# A nanobody against gluconokinase

Our starting design is a nanobody that lies across a strand and a neighbouring helix of gluconokinase, the enzyme that phosphorylates gluconate. Every structure here, and every effect on binding, comes from computation rather than experiment.

The target: MSVRIVVMGPSGSGKSTVGAFLAGSLGARFIDGDDLHPRENVRKMAAGVPLDDADRQPWLRVVGEILQSEERIVVACSALRRVYRDVIRGEAPDTFFAELAIDRAVLEERMRLRVDHFMPAALLDSQLQTLESLEADEEGIRVDAAADVRTASALIAAAVGER

The starting nanobody: EVQLVESGGGLVQAGGSLRLSCAASGFTGKILATTWYRQAPGKEREWVAAILDNGETFYADSVKGRFTISRDNSKNTVYLQMNSLKPEDTAVYYCNVHINIRRFVFRGYWGQGTQVTVSS

Modelled complex:
């Protein structure tokens, strides 16, 4: 049985930390989806320019292709809109989504306090306004981002049924 | 309609004990996990403890050894036994219950919260 999980949420929600811990506990490969962007997207993000859906399409396909190529894999990917998750599922139909749910005010505060990262306010606002939480017909779980990494990981694993 | 009722809060002196309850009703799916959070005025919501359907438990470092989470499956009720309470434990305590609402779809539901106040 395959285990294909996307840990999703806005920047600063903890998806890479939870995703890496979860992958370790499941004996799965971990990939940070941000490492899969084509060079043009990396340039835009470094310049503070928001990506549009045309920018995201090839990236999201690569995320889905890598998920499908592995039997046990966890990918950290913002996947903020339903249509983005649909692109991923188009390549990897059995993908399970774990959303790290975070209050807007908490996320804004975390982003302001980052010492070695700056995200222009327009990009942060764009992510928060873009977020479409998991819908009732989407396989997945929503976990409060205040949960510690071990608890969040165990809850996601239990939902996937690998326990 | 899913309903969660927290109870057992109150005013207690430092060093005292309280037992919180989270009773869940109004659903047909299985409970995957129950998690306790707390929030003091002006602070972010803090995770406290969790119990999963397989009985596995987790605790925040700040409460480990003082708090015990347990479950009564016959009543769909989870308890948080809080011993050696400190003023820093003062908060509104919330339970969050993850329920399987359809195949591979899990939803978390929040209670209304119960106030715990620890005086020096």
């Amino acid at each position: 049985m395959s285990v294909r999980i996307v840990v999703m949420g806005p920047s600063g929600s903890g998806k890479s930390t939870v995703g890496a811990f979860l992958a370790g506990s499941l004996g799965a490969r971990f990939i940070d989806g941000d490492d899969l962007h084509p060079r043009e997207n990396v340039r835009k993000m470094a310049a503070g320019v928001p990506l549009d859906d045309a920018d995201r399409q090839p990236w999201l396909r690569v995320v889905g292709e890598i998920l499908q190529s592995e039997e046990r894999i966890v990918v950290a990917c913002s996947a903020l809109r339903r249509v983005y998750r649909d692109v991923i599922r188009g390549e990897a139909p059995d993908t399970f989504f774990a959303e790290l749910a975070i209050d807007r005010a908490v996320l804004e505060e975390r982003m302001r306090l980052r010492v070695d990262h700056f995200m222009p306010a327009a990009l942060l606002d764009s992510q928060l306004q873009t977020l479409e939480s998991l819908e009732a017909d989407e396989e997945g779980i929503r976990v409060d981002a205040a949960a510690d990494v071990r608890t969040a990981s165990a809850l996601i694993a239990a939902a996937v049924g690998e326990r | 309609e899913v309903q969660l009722v927290e109870s057992g809060g109150g005013l207690v002196q430092a060093g005292g004990s309280l037992r919180l309850s989270c009773a869940a009703s109004g659903f047909t799916g299985k409970i995957l996990a129950t998690t306790w959070y707390r929030q003091a005025p002006g602070k972010e919501r803090e995770w406290v403890a969790a119990i999963l359907d397989n009985g596995e438990t987790f605790y925040a470092d700040s409460v480990k050894g003082r708090f015990t989470i347990s479950r009564d499956n016959s009543k769909n009720t989870v308890y948080l036994q809080m011993n050696s309470l400190k003023p820093e434990d003062t908060a509104v305590y919330y339970c969050n219950v993850h329920i399987n609402i359809r195949r591979f779809v899990f939803r978390g539901y929040w209670g209304q919260g119960t106030q715990v106040t620890v005086s020096s």

Numbering runs sequentially along each chain, without an antibody scheme. The binder's CDR3 follows the target's strand, with the backbones of Phe104 and Phe106 hydrogen-bonded to target Gly140. Leu32 in CDR1, and Leu52 and Phe58 in CDR2, rest against the helix. The framework joins in too: Tyr37, Trp47 and Trp110 cover the target's Asp144 to Thr151 region, and Arg45 forms salt bridges with target Asp103 and Asp144.

## CDR3 and the CDR2 flank

We begin with three CDR3 edits: histidine 98 to glycine, arginine 102 to alanine and arginine 107 to serine. The binder is predicted to hold the target far less firmly, and it cannot be placed reliably. His98 sits against target Ile141 and Leu155 and hydrogen-bonds to the backbone of target Arg142, while the arginines only graze the surface. Losing the histidine is a plausible cause, but these edits come together.

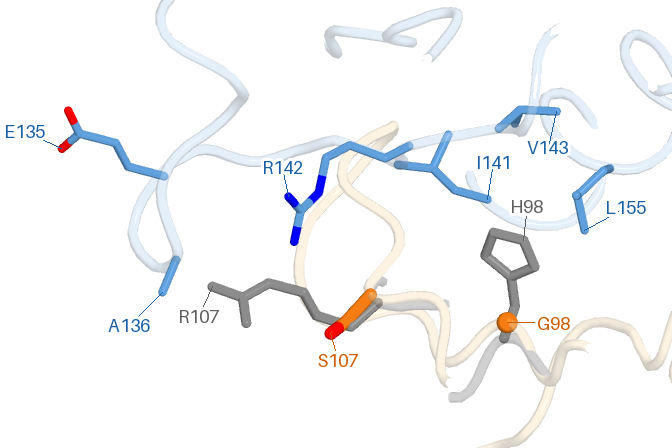
Histidine 98 to glycine and arginine 107 to serine, laid onto the earlier pose near target Ala136, Ile141, Arg142 and Leu155, with old side chains gray, new ones orange and target residues blue. Each close-up shows one of several predicted models, with close polar atoms joined by dashes; only those that persist from model to model count as bonds in the text.

Next is asparagine 54 to serine, in CDR2. The calculation places it above the starting design. Neither side chain keeps a lasting contact with the target, so the contacts don't explain the gain. Ser54 is carried forward in the best design so far.

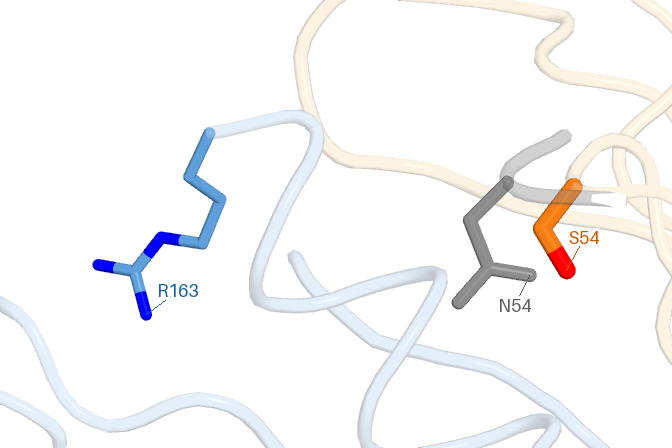
Asparagine 54 to serine, with target Arg163.

Now take leucine 52 to lysine with arginine 103 to lysine: predicted binding deteriorates sharply. The binder's Leu52 rests on target Ala154, whereas lysine only brushes Ala154 and Ala158, and a charged group may suit that nonpolar patch poorly. The binder's new Lys103 skims target Glu139, and its Arg102 loses a hydrogen bond to the backbone of target Ala136. We can't divide the blame between the edits.

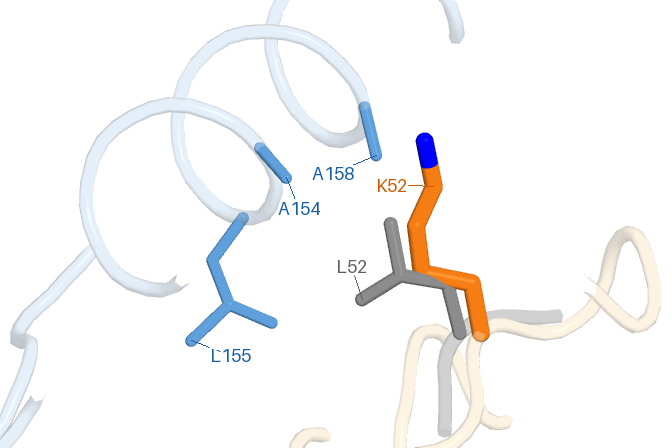
Leucine 52 to lysine, beside target Ala154, Leu155 and Ala158.

## Along the target's strand

For the candidate carrying phenylalanine 104 to tyrosine, the modelled association is on par with the best design so far. Either ring lies against target Glu139 and Arg163, and the backbone bond to target Gly140 stays. The binder's Arg107 gains hydrogen bonds to the backbone of target Glu135 and Gly140, without a net benefit. This polar edge seems to tolerate a hydroxyl, but we keep phenylalanine.

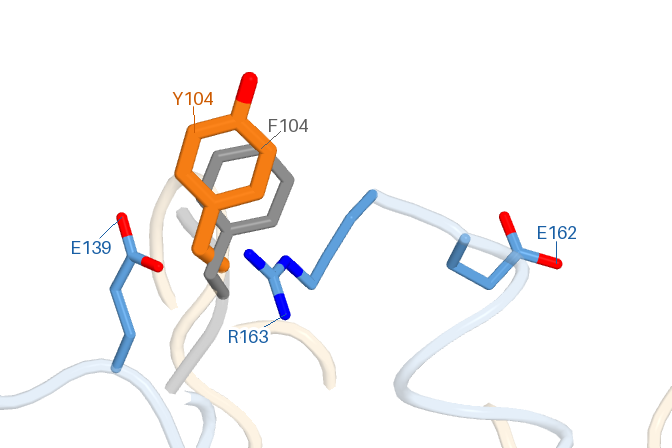
Phenylalanine 104 to tyrosine, near target Glu139, Glu162 and Arg163.

The thing to know about phenylalanine 106 to valine is that it greatly weakens the predicted interaction. The binder's Phe106 nestles among target Phe96, Ile141, Ala159 and Glu162, and its backbone pairs with target Gly140. With valine, no dependable pose emerges. Since this is a lone edit, we can infer that the largely hydrophobic pocket needs more than a short, branched side chain.

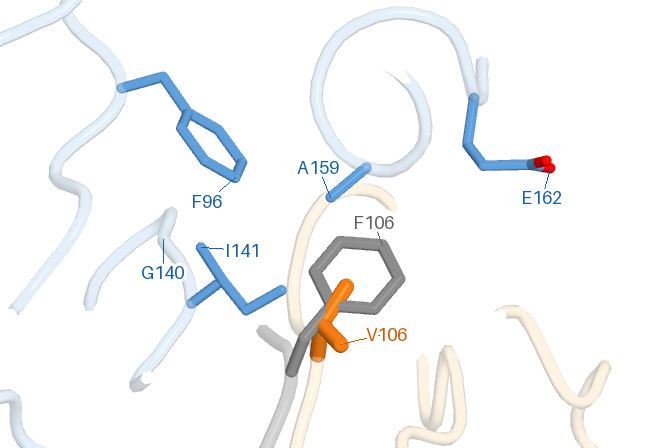
Phenylalanine 106 to valine, with target Phe96, Gly140, Ile141, Ala159 and Glu162.

With arginine 107 to leucine, the binder is expected to hold the target about as firmly as before. The arginine only grazes target Ala136, and leucine finds no lasting partner. The charge here appears dispensable, though with no gain the edit is left behind.

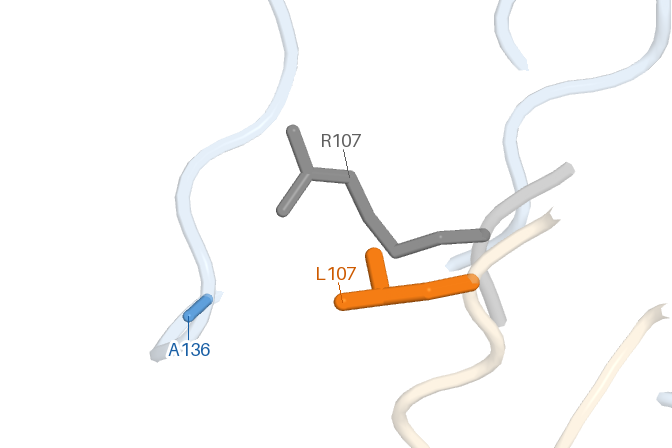
Arginine 107 to leucine, near target Ala136.

Our next candidate combines aspartate 53 to isoleucine, valine 105 to isoleucine and phenylalanine 106 to leucine. Its predicted binding falls far below the best design so far. Replacing Asp53 removes a negative charge near target Glu162. Ile105 reaches beyond target Ala136 to Leu134, Gly140 and Arg142, and pairs its backbone with target Glu138. But Leu106 loses the pocket and the Gly140 bond, and the binder's Arg45 loses its salt bridge to target Asp103. Perhaps the added contacts cannot make up for the vacated pocket.

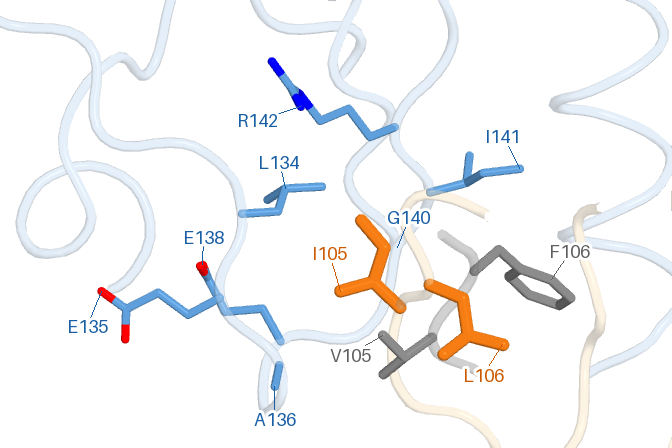
Phenylalanine 106 to leucine and valine 105 to isoleucine, along target Leu134, Ala136, Glu138, Gly140, Ile141 and Arg142.

Then comes arginine 103 to histidine with phenylalanine 106 to leucine: computed binding deteriorates steeply, and the binder's placement becomes uncertain. Its Arg103 has no lasting target contact to lose, so suspicion falls on removing the ring at 106. That fits the valine result, although leucine is never tested alone.

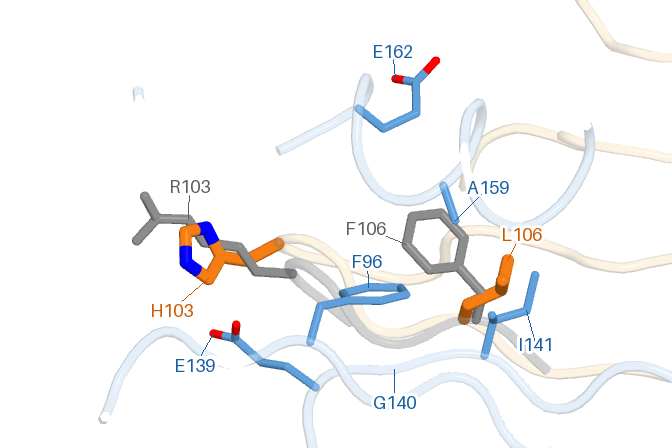
Phenylalanine 106 to leucine and arginine 103 to histidine, laid onto the earlier pose near target Phe96, Glu139, Ile141 and Ala159.

## The helix face and the neighbouring loop

For the binder carrying leucine 32 to tryptophan, the predicted association is strongly disfavored. Leucine fits against the small Ala158 and Ala159 of the target's helix, while tryptophan lies against target Glu162 instead. The binder's Lys30 loses its salt bridge to that glutamate, and its Phe106 loses touch with it too, although its Arg107 gains contacts at target Leu134 and Glu135. The indole is probably too bulky for this spot.

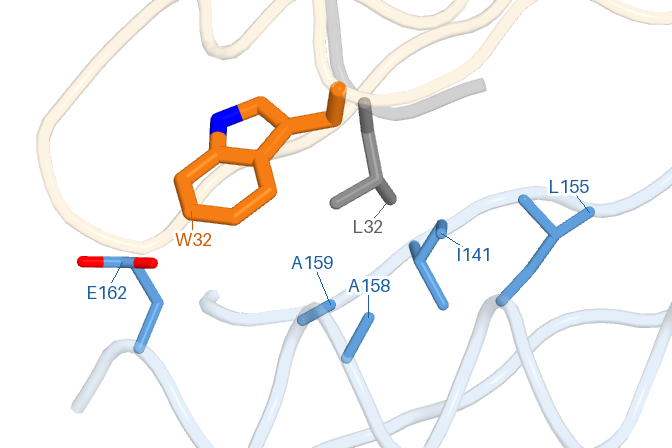
Leucine 32 to tryptophan, near target Leu155, Ala158, Ala159 and Glu162.

Now consider phenylalanine 58 to tryptophan, histidine 98 to valine and phenylalanine 104 to tryptophan. Together they greatly weaken the modelled interaction. Trp58 keeps target Ala154 but loses Arg150. Val98 keeps target Ile141 but gives up Leu155 and the hydrogen bond to Arg142, which its side chain cannot make. Trp104 adds contact with target Glu162, and the binder's Arg107 gains hydrogen bonds to the target's backbone. The losses at 58 and 98 may outweigh those gains, but neither is isolated.

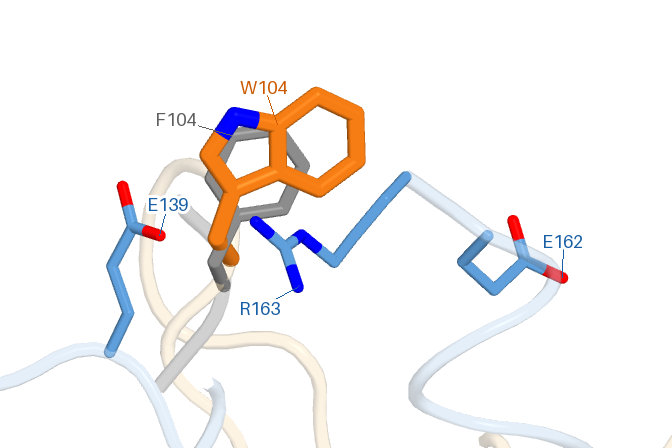
Phenylalanine 104 to tryptophan, beside target Glu139, Glu162 and Arg163.

With alanine 33 to asparagine, the binder is predicted to hold the target less firmly. Alanine just reaches target Leu155, and asparagine presses against it, setting a polar amide on a nonpolar side chain, which may be costly. Nearby, the binder's Phe104 trades target Arg163 for Phe96 and Val160. The binder's Asp53 is no longer close to target Glu162, but the salt bridge from its Lys30 goes as well.

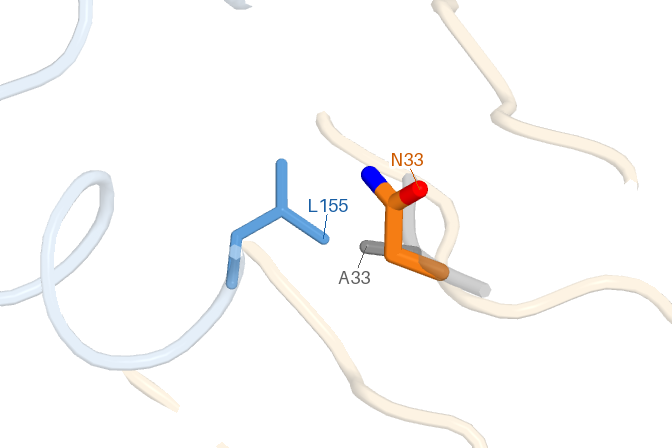
Alanine 33 to asparagine, next to target Leu155.

Changing arginine 102 to isoleucine puts computed binding below the best design so far. Here the arginine lies against target Ala136 and hydrogen-bonds to its backbone, while isoleucine makes only a glancing contact. The target's loop seems to suit a long side chain that can donate a hydrogen bond.

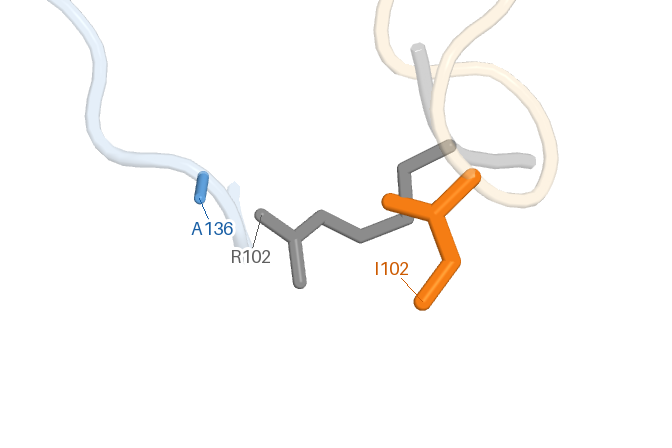
Arginine 102 to isoleucine, beside target Ala136.

Next we have leucine 52 to threonine, arginine 102 to tryptophan and arginine 103 to glycine: predicted binding deteriorates markedly. Thr52 leaves target Ala154 and only skims Ala158. Trp102 and Gly103 merely brush target Ala136, and the hydrogen bond there is gone. The pose shifts, and the binder's Tyr37, Arg45 and Trp47 lose target Ala146, Asp103 and Ala147, respectively. Loop edits can evidently disturb distant framework contacts.

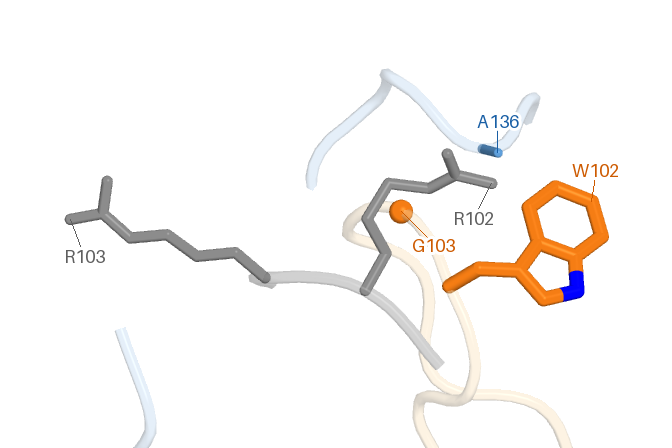
Arginine 102 to tryptophan and arginine 103 to glycine, near target Ala136.

For the candidate with leucine 52 to phenylalanine, arginine 102 to aspartate and phenylalanine 106 to valine, the modelled association is heavily disfavored. The binder moves to another patch, where Phe52 meets target Arg43, Val106 meets target Val42, and Asp102 has no lasting partner. Its backbone pairing with target Gly140 is lost. Valine at 106 is disruptive even alone, so we learn little about the other edits.

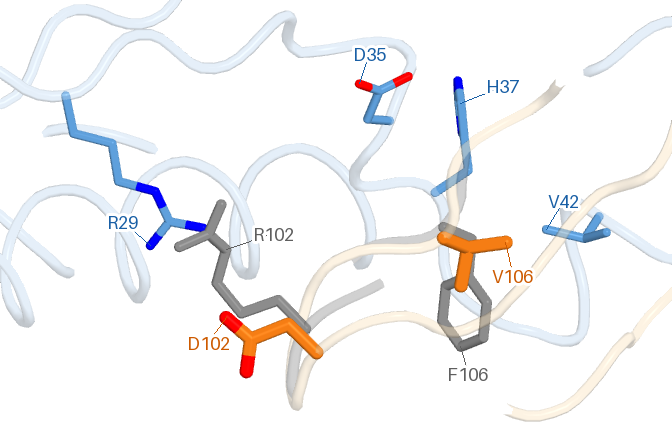
Phenylalanine 106 to valine and arginine 102 to aspartate, with the old binder laid onto the new pose near target Arg29, Asp35, His37 and Val42.

## Around the target's C terminus

The thing to know about asparagine 100 to arginine with phenylalanine 104 to serine is that the pair strengthens the predicted interaction. Asn100 has no lasting contact, whereas arginine reaches the backbone of target Arg163 and hydrogen-bonds to it. Ser104 keeps the contacts with target Glu139 and Arg163 and the backbone bond to Gly140, so the ring appears unnecessary. The binder's Leu32 also gains target Glu162. Neither edit can claim the credit alone, and both are carried forward.

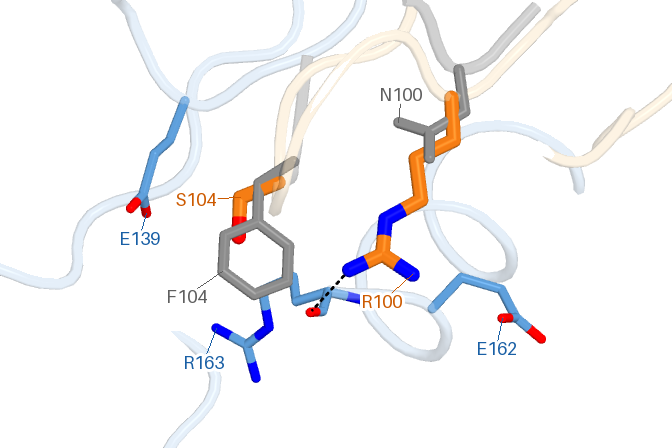
Phenylalanine 104 to serine and asparagine 100 to arginine, near target Glu139, Glu162 and Arg163.

With lysine 30 to tyrosine and phenylalanine 58 to arginine, the binder is expected to hold the target just about as firmly. Tyr30 still touches target Glu162 but cannot form lysine's salt bridge. Arg58 trades target Arg150 and Ala154 for Thr151. The binder's Arg100 moves its hydrogen bond to the backbone of target Glu162, and its Leu32 and His98 lose target Leu155. The contacts don't explain why these losses cost so little, and neither edit is kept.

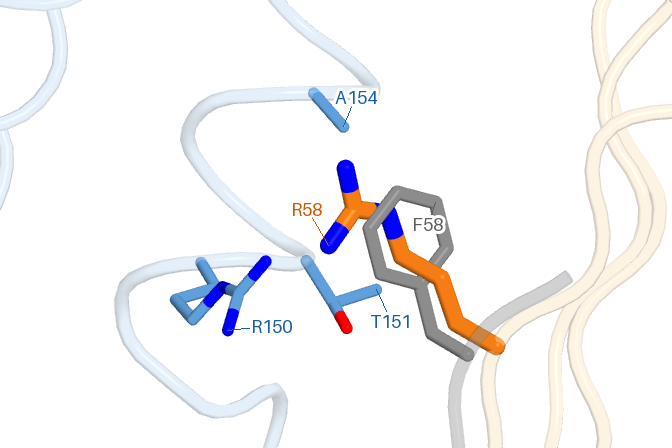
Phenylalanine 58 to arginine, beside target Arg150, Thr151 and Ala154.

Now take serine 104 to glycine, arginine 107 to asparagine and glycine 108 to methionine. The calculation places this candidate above the best design so far. Gly104 gives up target Glu139 and Arg163 but retains the backbone bond to Gly140, and position 107 still has no lasting partner. Where Gly108 had no steady contact, methionine lays its flexible, nonpolar side chain on target Arg142 and Val143. The binder's Phe106 also exchanges target Glu162 for Arg163. Methionine is an attractive explanation, though it is not isolated, and all three edits are kept.

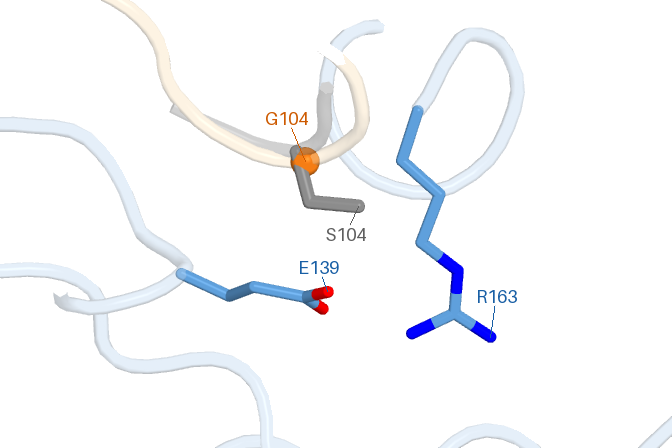
Serine 104 to glycine, near target Glu139 and Arg163.

## What this target wants

That last candidate is the best overall, with a confidently modelled interface and predicted binding far better than at the start. It differs from the starting design by Ser54, Arg100, Gly104, Asn107 and Met108.

Its sequence: EVQLVESGGGLVQAGGSLRLSCAASGFTGKILATTWYRQAPGKEREWVAAILDSGETFYADSVKGRFTISRDNSKNTVYLQMNSLKPEDTAVYYCNVHIRIRRGVFNMYWGQGTQVTVSS

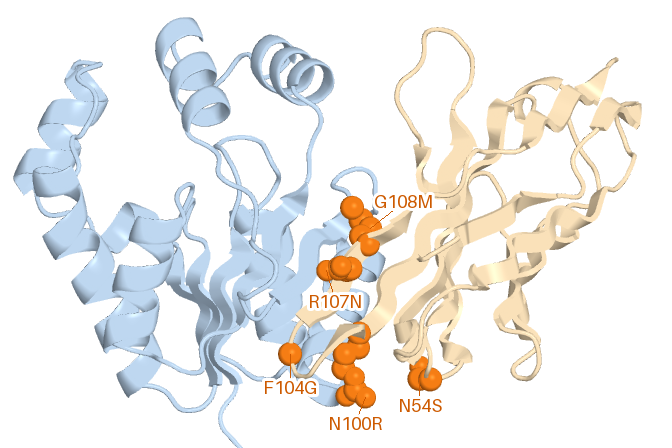
The whole final complex, with the target pale blue, the binder pale orange and the side chains that differ from the start as orange spheres.

The predictions favor a CDR3 whose backbone pairs with target Gly140 and whose Phe106 fills the pocket formed by target Phe96, Ile141 and Ala159. They favor a moderately sized hydrophobic residue at binder position 32, a small one at 33, and arginine at 102 to reach the backbone of target Ala136. His98 and Leu52 look worth keeping, although they are only ever changed alongside other residues. The framework's aromatic contacts and Arg45 salt bridges persist in the final model, but are never edited directly.

There is more freedom at binder positions 104, where the backbone seems to matter more than the side chain, and 107. Within combined edits, the predictions also favor arginine at 100, reaching the target's C terminus, and methionine at 108, covering more of its strand. They argue against shrinking the binder's Phe106, crowding the target's helix with tryptophan at 32, pressing an amide against target Leu155, or giving up the hydrogen bond from the binder's Arg102.